The target was an ASCH domain-containing protein from Paraburkholderia.

Target sequence: MTGDKEQSGARTVATRDRGGPYVLTLRLKRVYFEDISCGNKPWEYRLATGYWRKRIEGRHFDYVLLTLGYPARSEQDLHMLKPWRGYIEQQLLHPHFGDDEVHVFAVNVTAPTLPLHVLYNDLTRA

Starting binder sequence: MDRFQRDYLRREFGLNDRQIRFAERNMNRDYRTFKRRLRRRFGGFSRRQIQAIFLFVKFGIEGF

In silico complex, binder last:
């Protein structure tokens, strides 16, 4: 069926298929988690290594899930679920790296935080 | 460093145990010092590799 089918998206709603939801999970140290939570940090950076390139470049996600370390799903306050708003690939200077430019994926983390049940409802909808 | 971090360094950067121990001994140094020491002790790492190793040793798979 052509693009007018849109049933690939509808199948995601009505049945559990392999087409989503797509989530990028990023684990953070507390200082960056807190800065994002309070709105002081609009970009979460990853070095554009082979590891992160495989995970980010050219991929679409429905959500980004930010976690403080490796929390259990029941530890809701250690999670921030956000709609995916994409990334920028860029060079920048950052204090961690002195005067060496770094090549990064800058993930947009400015979206409002959603309740976690939004993700779980999408995953468990049968 | 924990076992996950050591396994990551082996898998993703191909570090051997000597290189991992060296990175661990220097993990509390600033980037400029870490870069200088790593290059002096071991050749063959690009700037991007050294940046990635430094970030990973300091912060795990977490970003900034």
């Amino acid at each position: 069926m052509t693009g007018d089918k849109e049933q690939s998206g509808a199948r995601t709603v009505a049945t559990r298929d392999r087409g989503g939801p797509y989530v990028l999970t990023l684990r953070l140290k507390r200082v960056y988690f807190e800065d994002i939570s309070c709105g002081n940090k609009p970009w979460e950076y990853r070095l554009a290594t082979g590891y992160w390139r495989k995970r980010i470049e050219g991929r679409h996600f429905d959500y980004v899930l930010l976690t403080l370390g490796y929390p259990a799903r029941s530890e809701q306050d250690l999670h921030m679920l956000k709609p995916w708003r994409g990334y920028i690939e860029q060079q920048l200077l950052h204090p961690h790296f002195g005067d060496d430019e770094v090549h990064v994926f800058a993930v947009n983390v400015t979206a409002p935080t959603l309740p976690l049940h939004v993700l779980y409802n999408d995953l468990t909808r049968a | 460093m924990d076992r996950f971090q050591r396994d990551y360094l082996r898998r993703e950067f191909g570090l051997n145990d000597r290189q991992i121990r060296f990175a661990e001994r220097n993990m509390n140094r600033d980037y400029r010092t870490f870069k200088r020491r790593l290059r002096r002790r071991f050749g063959g790492f690009s700037r991007r590799q050294i940046q990635a190793i430094f970030l990973f040793v300091k912060f795990g798979i977490e970003g900034f």

Every structure and outcome here came from a computer model of the interface, and none was measured at the bench.

With F64→V installed, the first candidate was predicted to be a far inferior binder. F64, at the tip of the binder's closing loop, had nestled among the target's Y32, Y45, L47, H94, H96 and F97, while its backbone hydrogen-bonded to target K41 and Y45. With valine, the model could not place the binder reliably. A short, branched side chain probably could not fill that largely aromatic pocket.

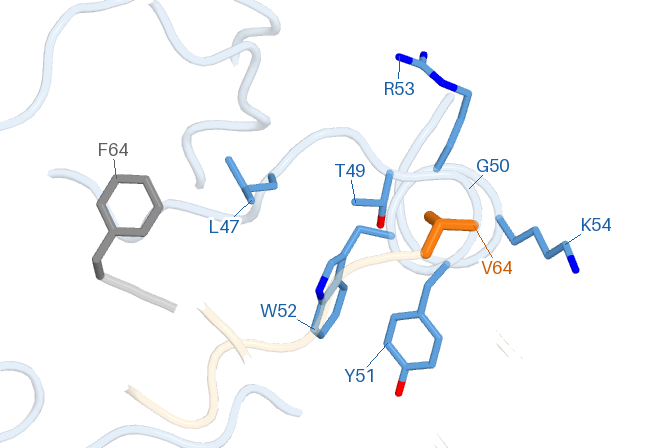
F64→V laid onto the earlier pose near target L47, Y51 and W52, with the old side chain gray, the new one orange and target residues blue. In every panel, a dashed line is a polar contact in that particular model; the text follows the consensus of the predictions, so the two can differ.

Modelling placed R48→V above the starting design. In the binder's fourth helix, the arginine had leaned on target H103 and hydrogen-bonded to it. Valine gave that up and settled against target L47, A48 and T49, while binder Q51 also reached L47. A compact, nonpolar group seemed to suit this patch better than a long, charged one. This candidate became the incumbent.

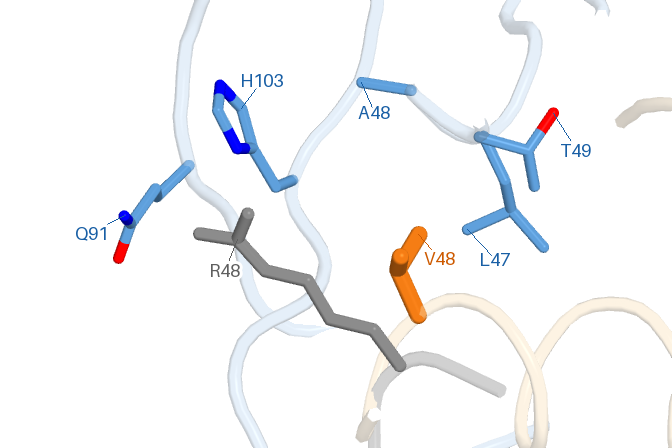
R48→V beside target L47, A48, T49 and H103.

With E12→Q/I61→F/G63→D, the predicted association deteriorated. In the binder's first helix, Q12 only grazed target Y51, where glutamate had rested against it. In the loop, I61 had touched target K29 and Y32, whereas phenylalanine spread across L28, K29, G69 and Y70. Binder D63 hydrogen-bonded to the K29 backbone but brought a negative charge near target E44. No single substitution could be blamed from this candidate alone.

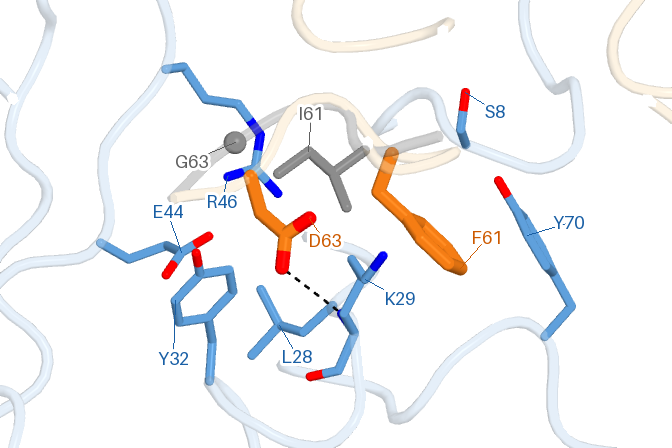
G63→D and I61→F among target L28, K29, Y32, E44 and Y70.

The Q51→N/F54→Y/F64→E change sharply decreased the binder's predicted affinity, leaving no dependable docking. In the fourth helix, Q51 had contacted target L47, F97 and V102 and hydrogen-bonded to the backbone of E101, while binder F54 lay against F97. Putting a carboxylate into F64's aromatic pocket looked costly, but the shorter amide or the added hydroxyl could also have contributed.

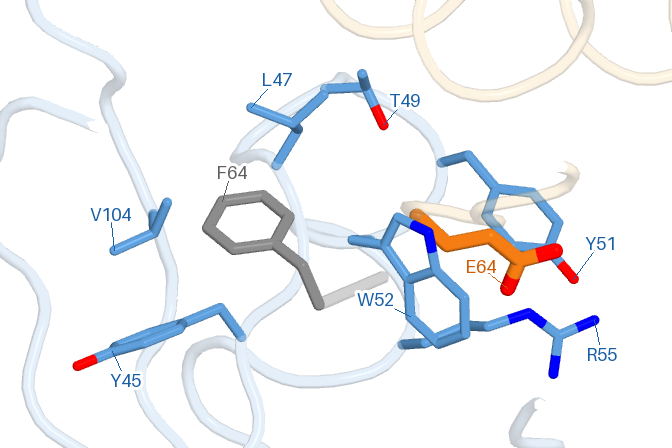
F64→E laid onto the earlier pose near target Y45, L47 and W52.

With G63→D alone, the model expected an inferior binder. This loop glycine had only brushed target Y32, E44, Y45 and R46. Aspartate added contacts with target L28 and Y32 and hydrogen bonds to K29, but again sat close to E44, and binder V48 lost touch with target L47 and A48. Charge repulsion, or the loss of glycine's backbone freedom, may have outweighed the new bonds.

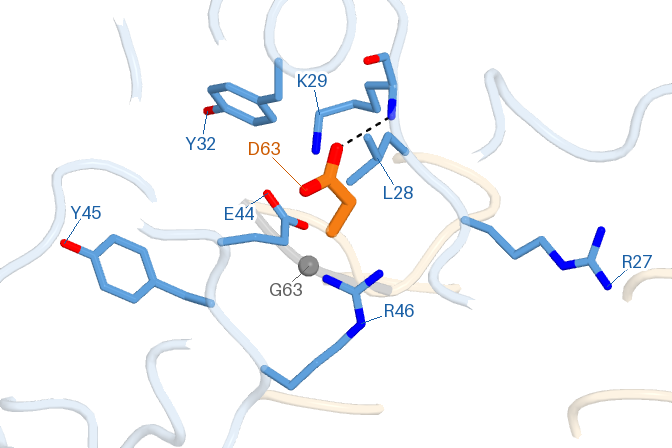
G63→D with target L28, K29, Y32 and E44.

The prediction for Q51→F fell far below the incumbent, with no trustworthy placement on the target. An aromatic ring might seem a good match for target L47, F97 and V102. It is bulkier than glutamine, however, and cannot supply a side-chain hydrogen bond to the backbone of target E101.

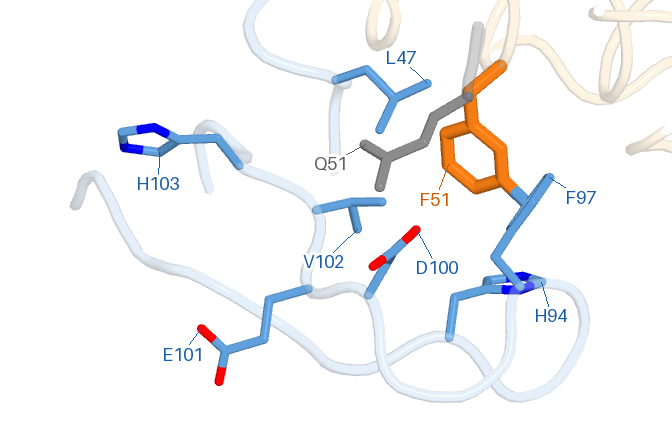
Q51→F near target L47, F97, E101 and V102.

With Y8→W/A52→E/F54→M, the modelled association deteriorated badly, and no convincing complex emerged. Binder Y8, in the first helix, had been at the fringe of target Y51. In the fourth helix, A52 had lightly touched target L47 and T49, and F54 had rested on F97. A charge beside L47 or the loss of a ring against F97 could each have hurt, but the effects were not separated.

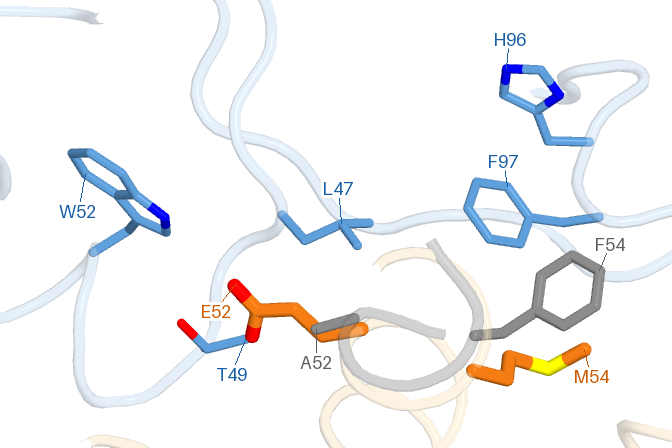
A52→E and F54→M laid onto the earlier pose near target L47, T49 and F97.

The A52→S/F59→L/I61→V change decreased the computed affinity. Binder S52 stayed as marginal to target L47 and T49 as alanine had been, and L59, in the same helix, kept phenylalanine's contact with target H96. Binder V61 held on to target K29 but no longer reached Y32, and binder V48 and L55 lost contacts too. Together, these modest changes apparently loosened the fit.

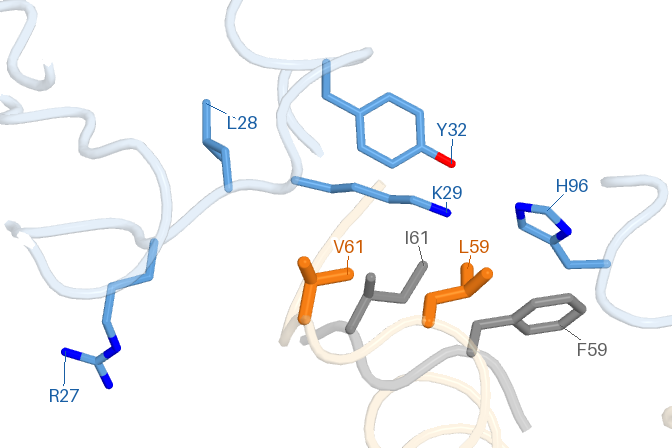
I61→V and F59→L with target K29, Y32 and H96.

With Q51→L installed, the candidate was predicted to be a much poorer binder, and its position on the target was left uncertain. Leucine is close to glutamine in size, so bulk alone was an unlikely explanation. What it lacked was the amide that bonded to the backbone of target E101.

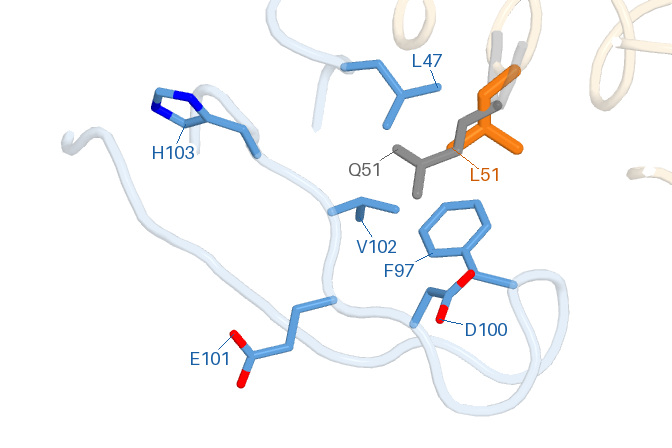
Q51→L near target L47, F97 and E101.

Q51→W also landed far below the incumbent in the modelling, again without a credible complex. Tryptophan can donate a hydrogen bond, but from a large, rigid ring. Taken with phenylalanine and leucine, it suggested that this position needed a slender side chain with a polar tip able to reach the backbone of target E101.

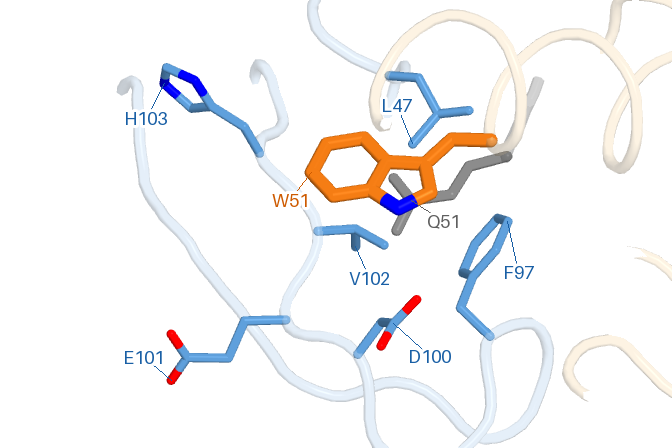
Q51→W near target F97, E101 and V102.

With Y8→Q/E12→Q/E62→D, the predicted association improved. Binder Q8 gave up the tyrosine's faint contact with target Y51, while Q12 stayed against that ring. In the loop, D62 skimmed target R46 and W52, much as glutamate had. Elsewhere, binder R47 formed a salt bridge with target D100, binder A52 met target L47, and the backbone of binder G60 bonded to target K29, although binder Q51 and F64 shed some contacts. The benefit may have been indirect, and no one substitution could claim it. All three were carried into the new incumbent.

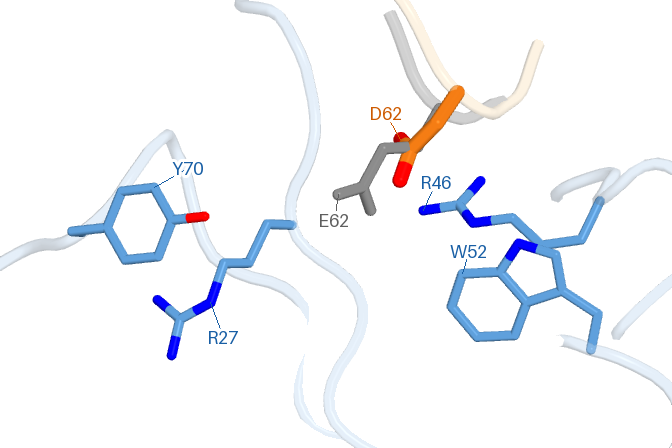
E62→D with target R46, W52 and Y70.

On this background, G63→D decreased the binder's predicted affinity once more. Aspartate now made a salt bridge with target K29 as well as hydrogen bonds. Yet it remained near target E44, the bond from binder G60 to K29 disappeared, and binder F64 lost target L92. Even a favorable charge pair did not seem to pay for replacing the glycine.

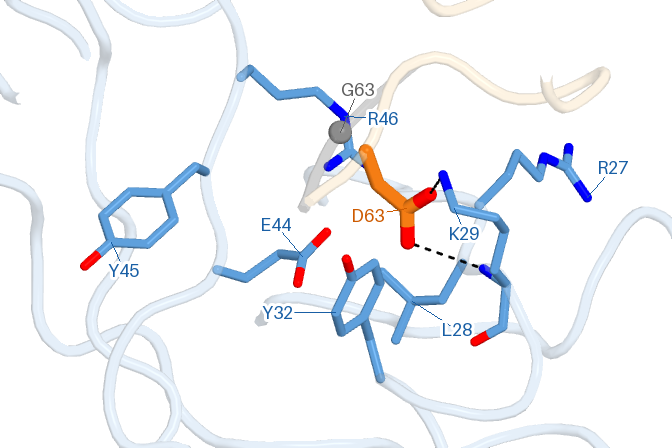
G63→D among target K29, Y32 and E44.

With I61→F by itself, the model foresaw a far inferior binder. Isoleucine had only grazed target Y32 in the incumbent, whereas the ring lay across target R27, L28, K29, G69 and Y70. Meanwhile, binder V48 lost target L47 and A48, and binder A52 lost L47 as well. The larger loop residue may have gained its contacts at the expense of the fourth helix's seating.

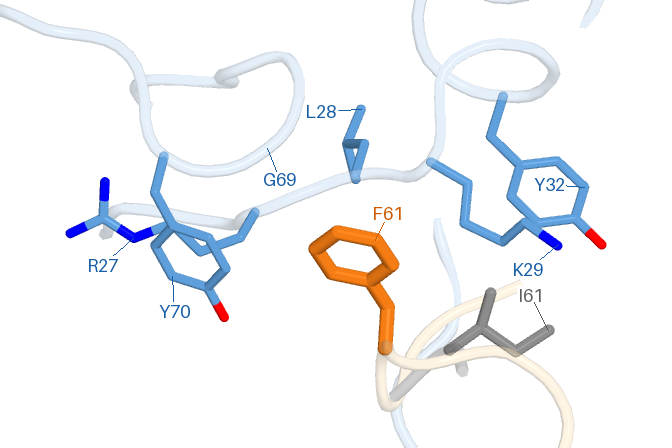
I61→F against target R27, L28, K29 and Y70.

Modelling put V48→I/I61→M/F64→L below the incumbent. Binder I48 kept target L47 and T49 but traded A48 for H103, and binder M61 stretched toward target L28, K29 and G69. Binder L64 preserved the backbone bonds to target K41 and Y45 and touched F97, but lost Y32, L92 and V102. Leucine plausibly filled the pocket less well, though the other substitutions shared the suspicion.

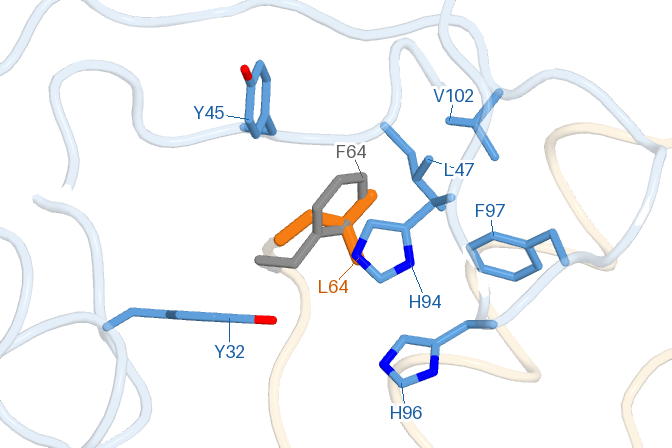
F64→L among target Y32, Y45, H94 and F97.

With Y31→L, the computed association weakened. From the binder's third helix, the tyrosine had lain against target F97 and D100 and hydrogen-bonded to D100. Leucine made no lasting contact, the binder shifted, and the salt bridge from binder K35 to D100 vanished. The ring and its hydroxyl appeared to help hold the binder in register.

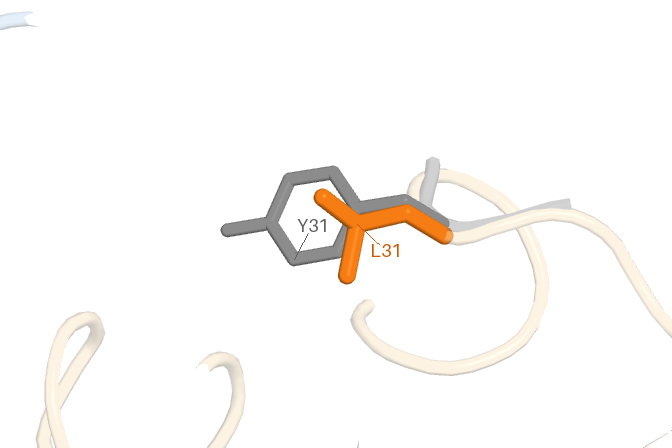
Y31→L with the old binder laid onto the new pose and no target residue near enough to draw.

The R47→Q change increased the binder's predicted affinity. This fourth-helix arginine had formed a salt bridge with target D100. Glutamine stayed against D100 but exchanged the charge pair for a hydrogen bond to the backbone of target E101, and binder F64 regained target L47. With binder K35 also available to pair with D100, a neutral amide may have been more useful than another positive charge. This candidate took over as the incumbent.

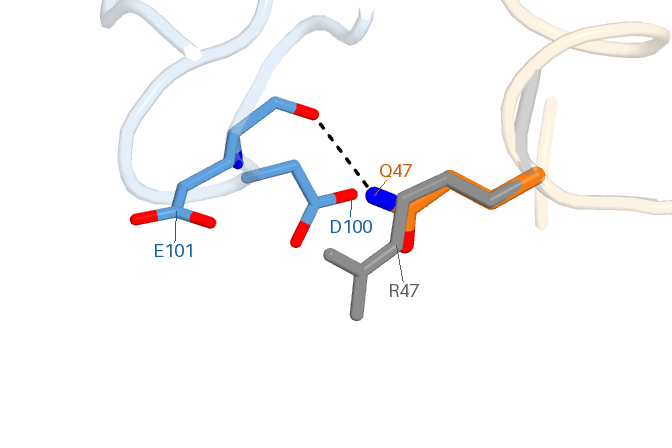
R47→Q beside target D100 and E101.

With F4→Y installed, the candidate was expected to be an inferior binder. In the first helix, F4 had rested against target Y70. Tyrosine kept that contact and added a hydrogen bond to it, and binder D62 gained a salt bridge with target R46. These contacts did not explain the decline.

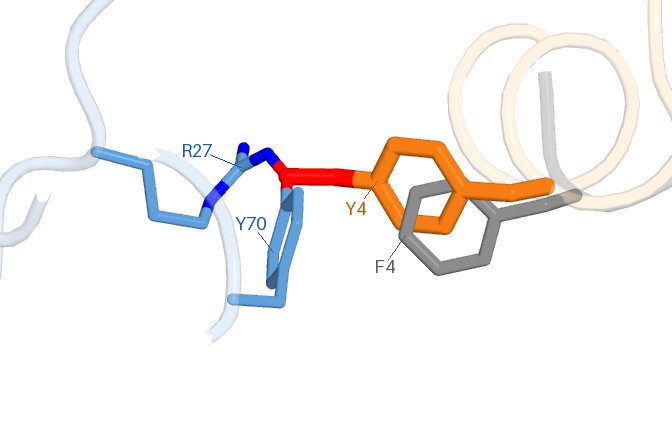
F4→Y near target R27 and Y70.

The model placed R32→A/I61→F/G63→P far below the incumbent. Position 32, in the binder's third helix, made no persistent target contact with either residue. Binder F61 left target K29 for R27, L28 and Y70, and binder P63 made a backbone hydrogen bond to target Y32. Binder F64 lost Y32 and its backbone bonds to target K41 and Y45. Proline may have distorted the loop, but I61→F had already been very costly alone.

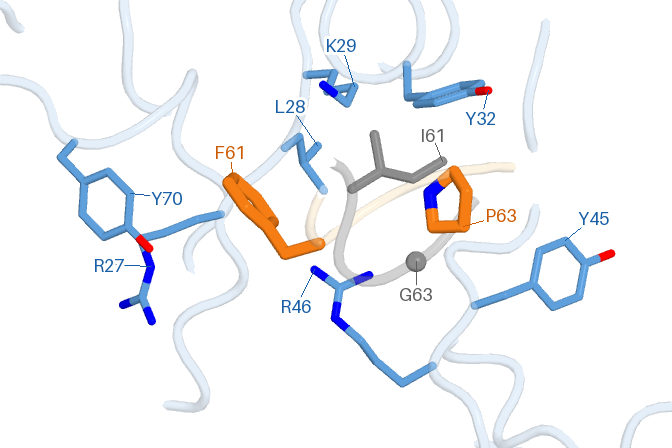
I61→F and G63→P among target R27, L28, Y32, Y45 and Y70.

The best design overall therefore carried Y8→Q/E12→Q/R47→Q/R48→V/E62→D. It was predicted to bind far better than the starting design, with a confidently modelled interface.

Final binder sequence: MDRFQRDQLRRQFGLNDRQIRFAERNMNRDYRTFKRRLRRRFGGFSQVQIQAIFLFVKFGIDGF

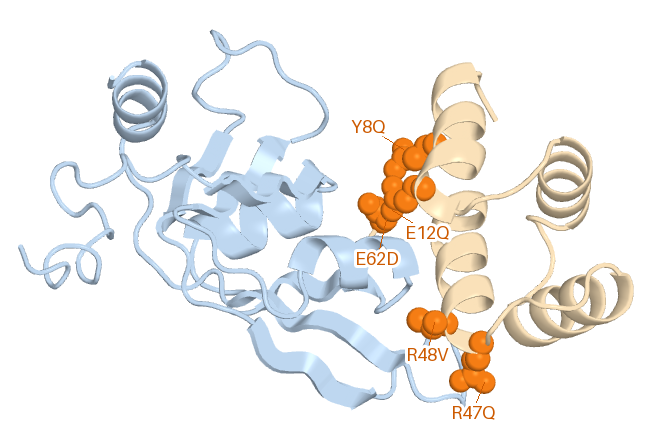
The whole final complex, with the target pale blue, the binder pale orange and side chains that differ from the start as orange spheres.

So what did this target want? The predictions favored phenylalanine at binder position 64, set among target Y32, Y45, L47, L92 and H94, with its backbone bonded to K41 and Y45. They favored glutamines at binder 47 and 51 to reach the backbone of target E101, and a compact valine at binder 48 against target L47, A48 and T49. Around target D100, they favored binder Y31, with its ring and hydroxyl, alongside the salt bridge from K35. Binder F54, L55 and F59 supplied nonpolar cover for target H96 and F97, though none was tested alone, and Q8, Q12 and D62 were supported only as a group.

The predictions disfavored leucine or aromatic rings at binder 51, valine at 64, leucine at 31 and tyrosine at 4. In the loop, they favored keeping isoleucine at 61 and glycine at 63, avoiding a ring at the former and an acid, close to target E44, at the latter. Extra loop contacts repeatedly came with poorer predictions when the fourth helix or F64 gave up contacts of its own.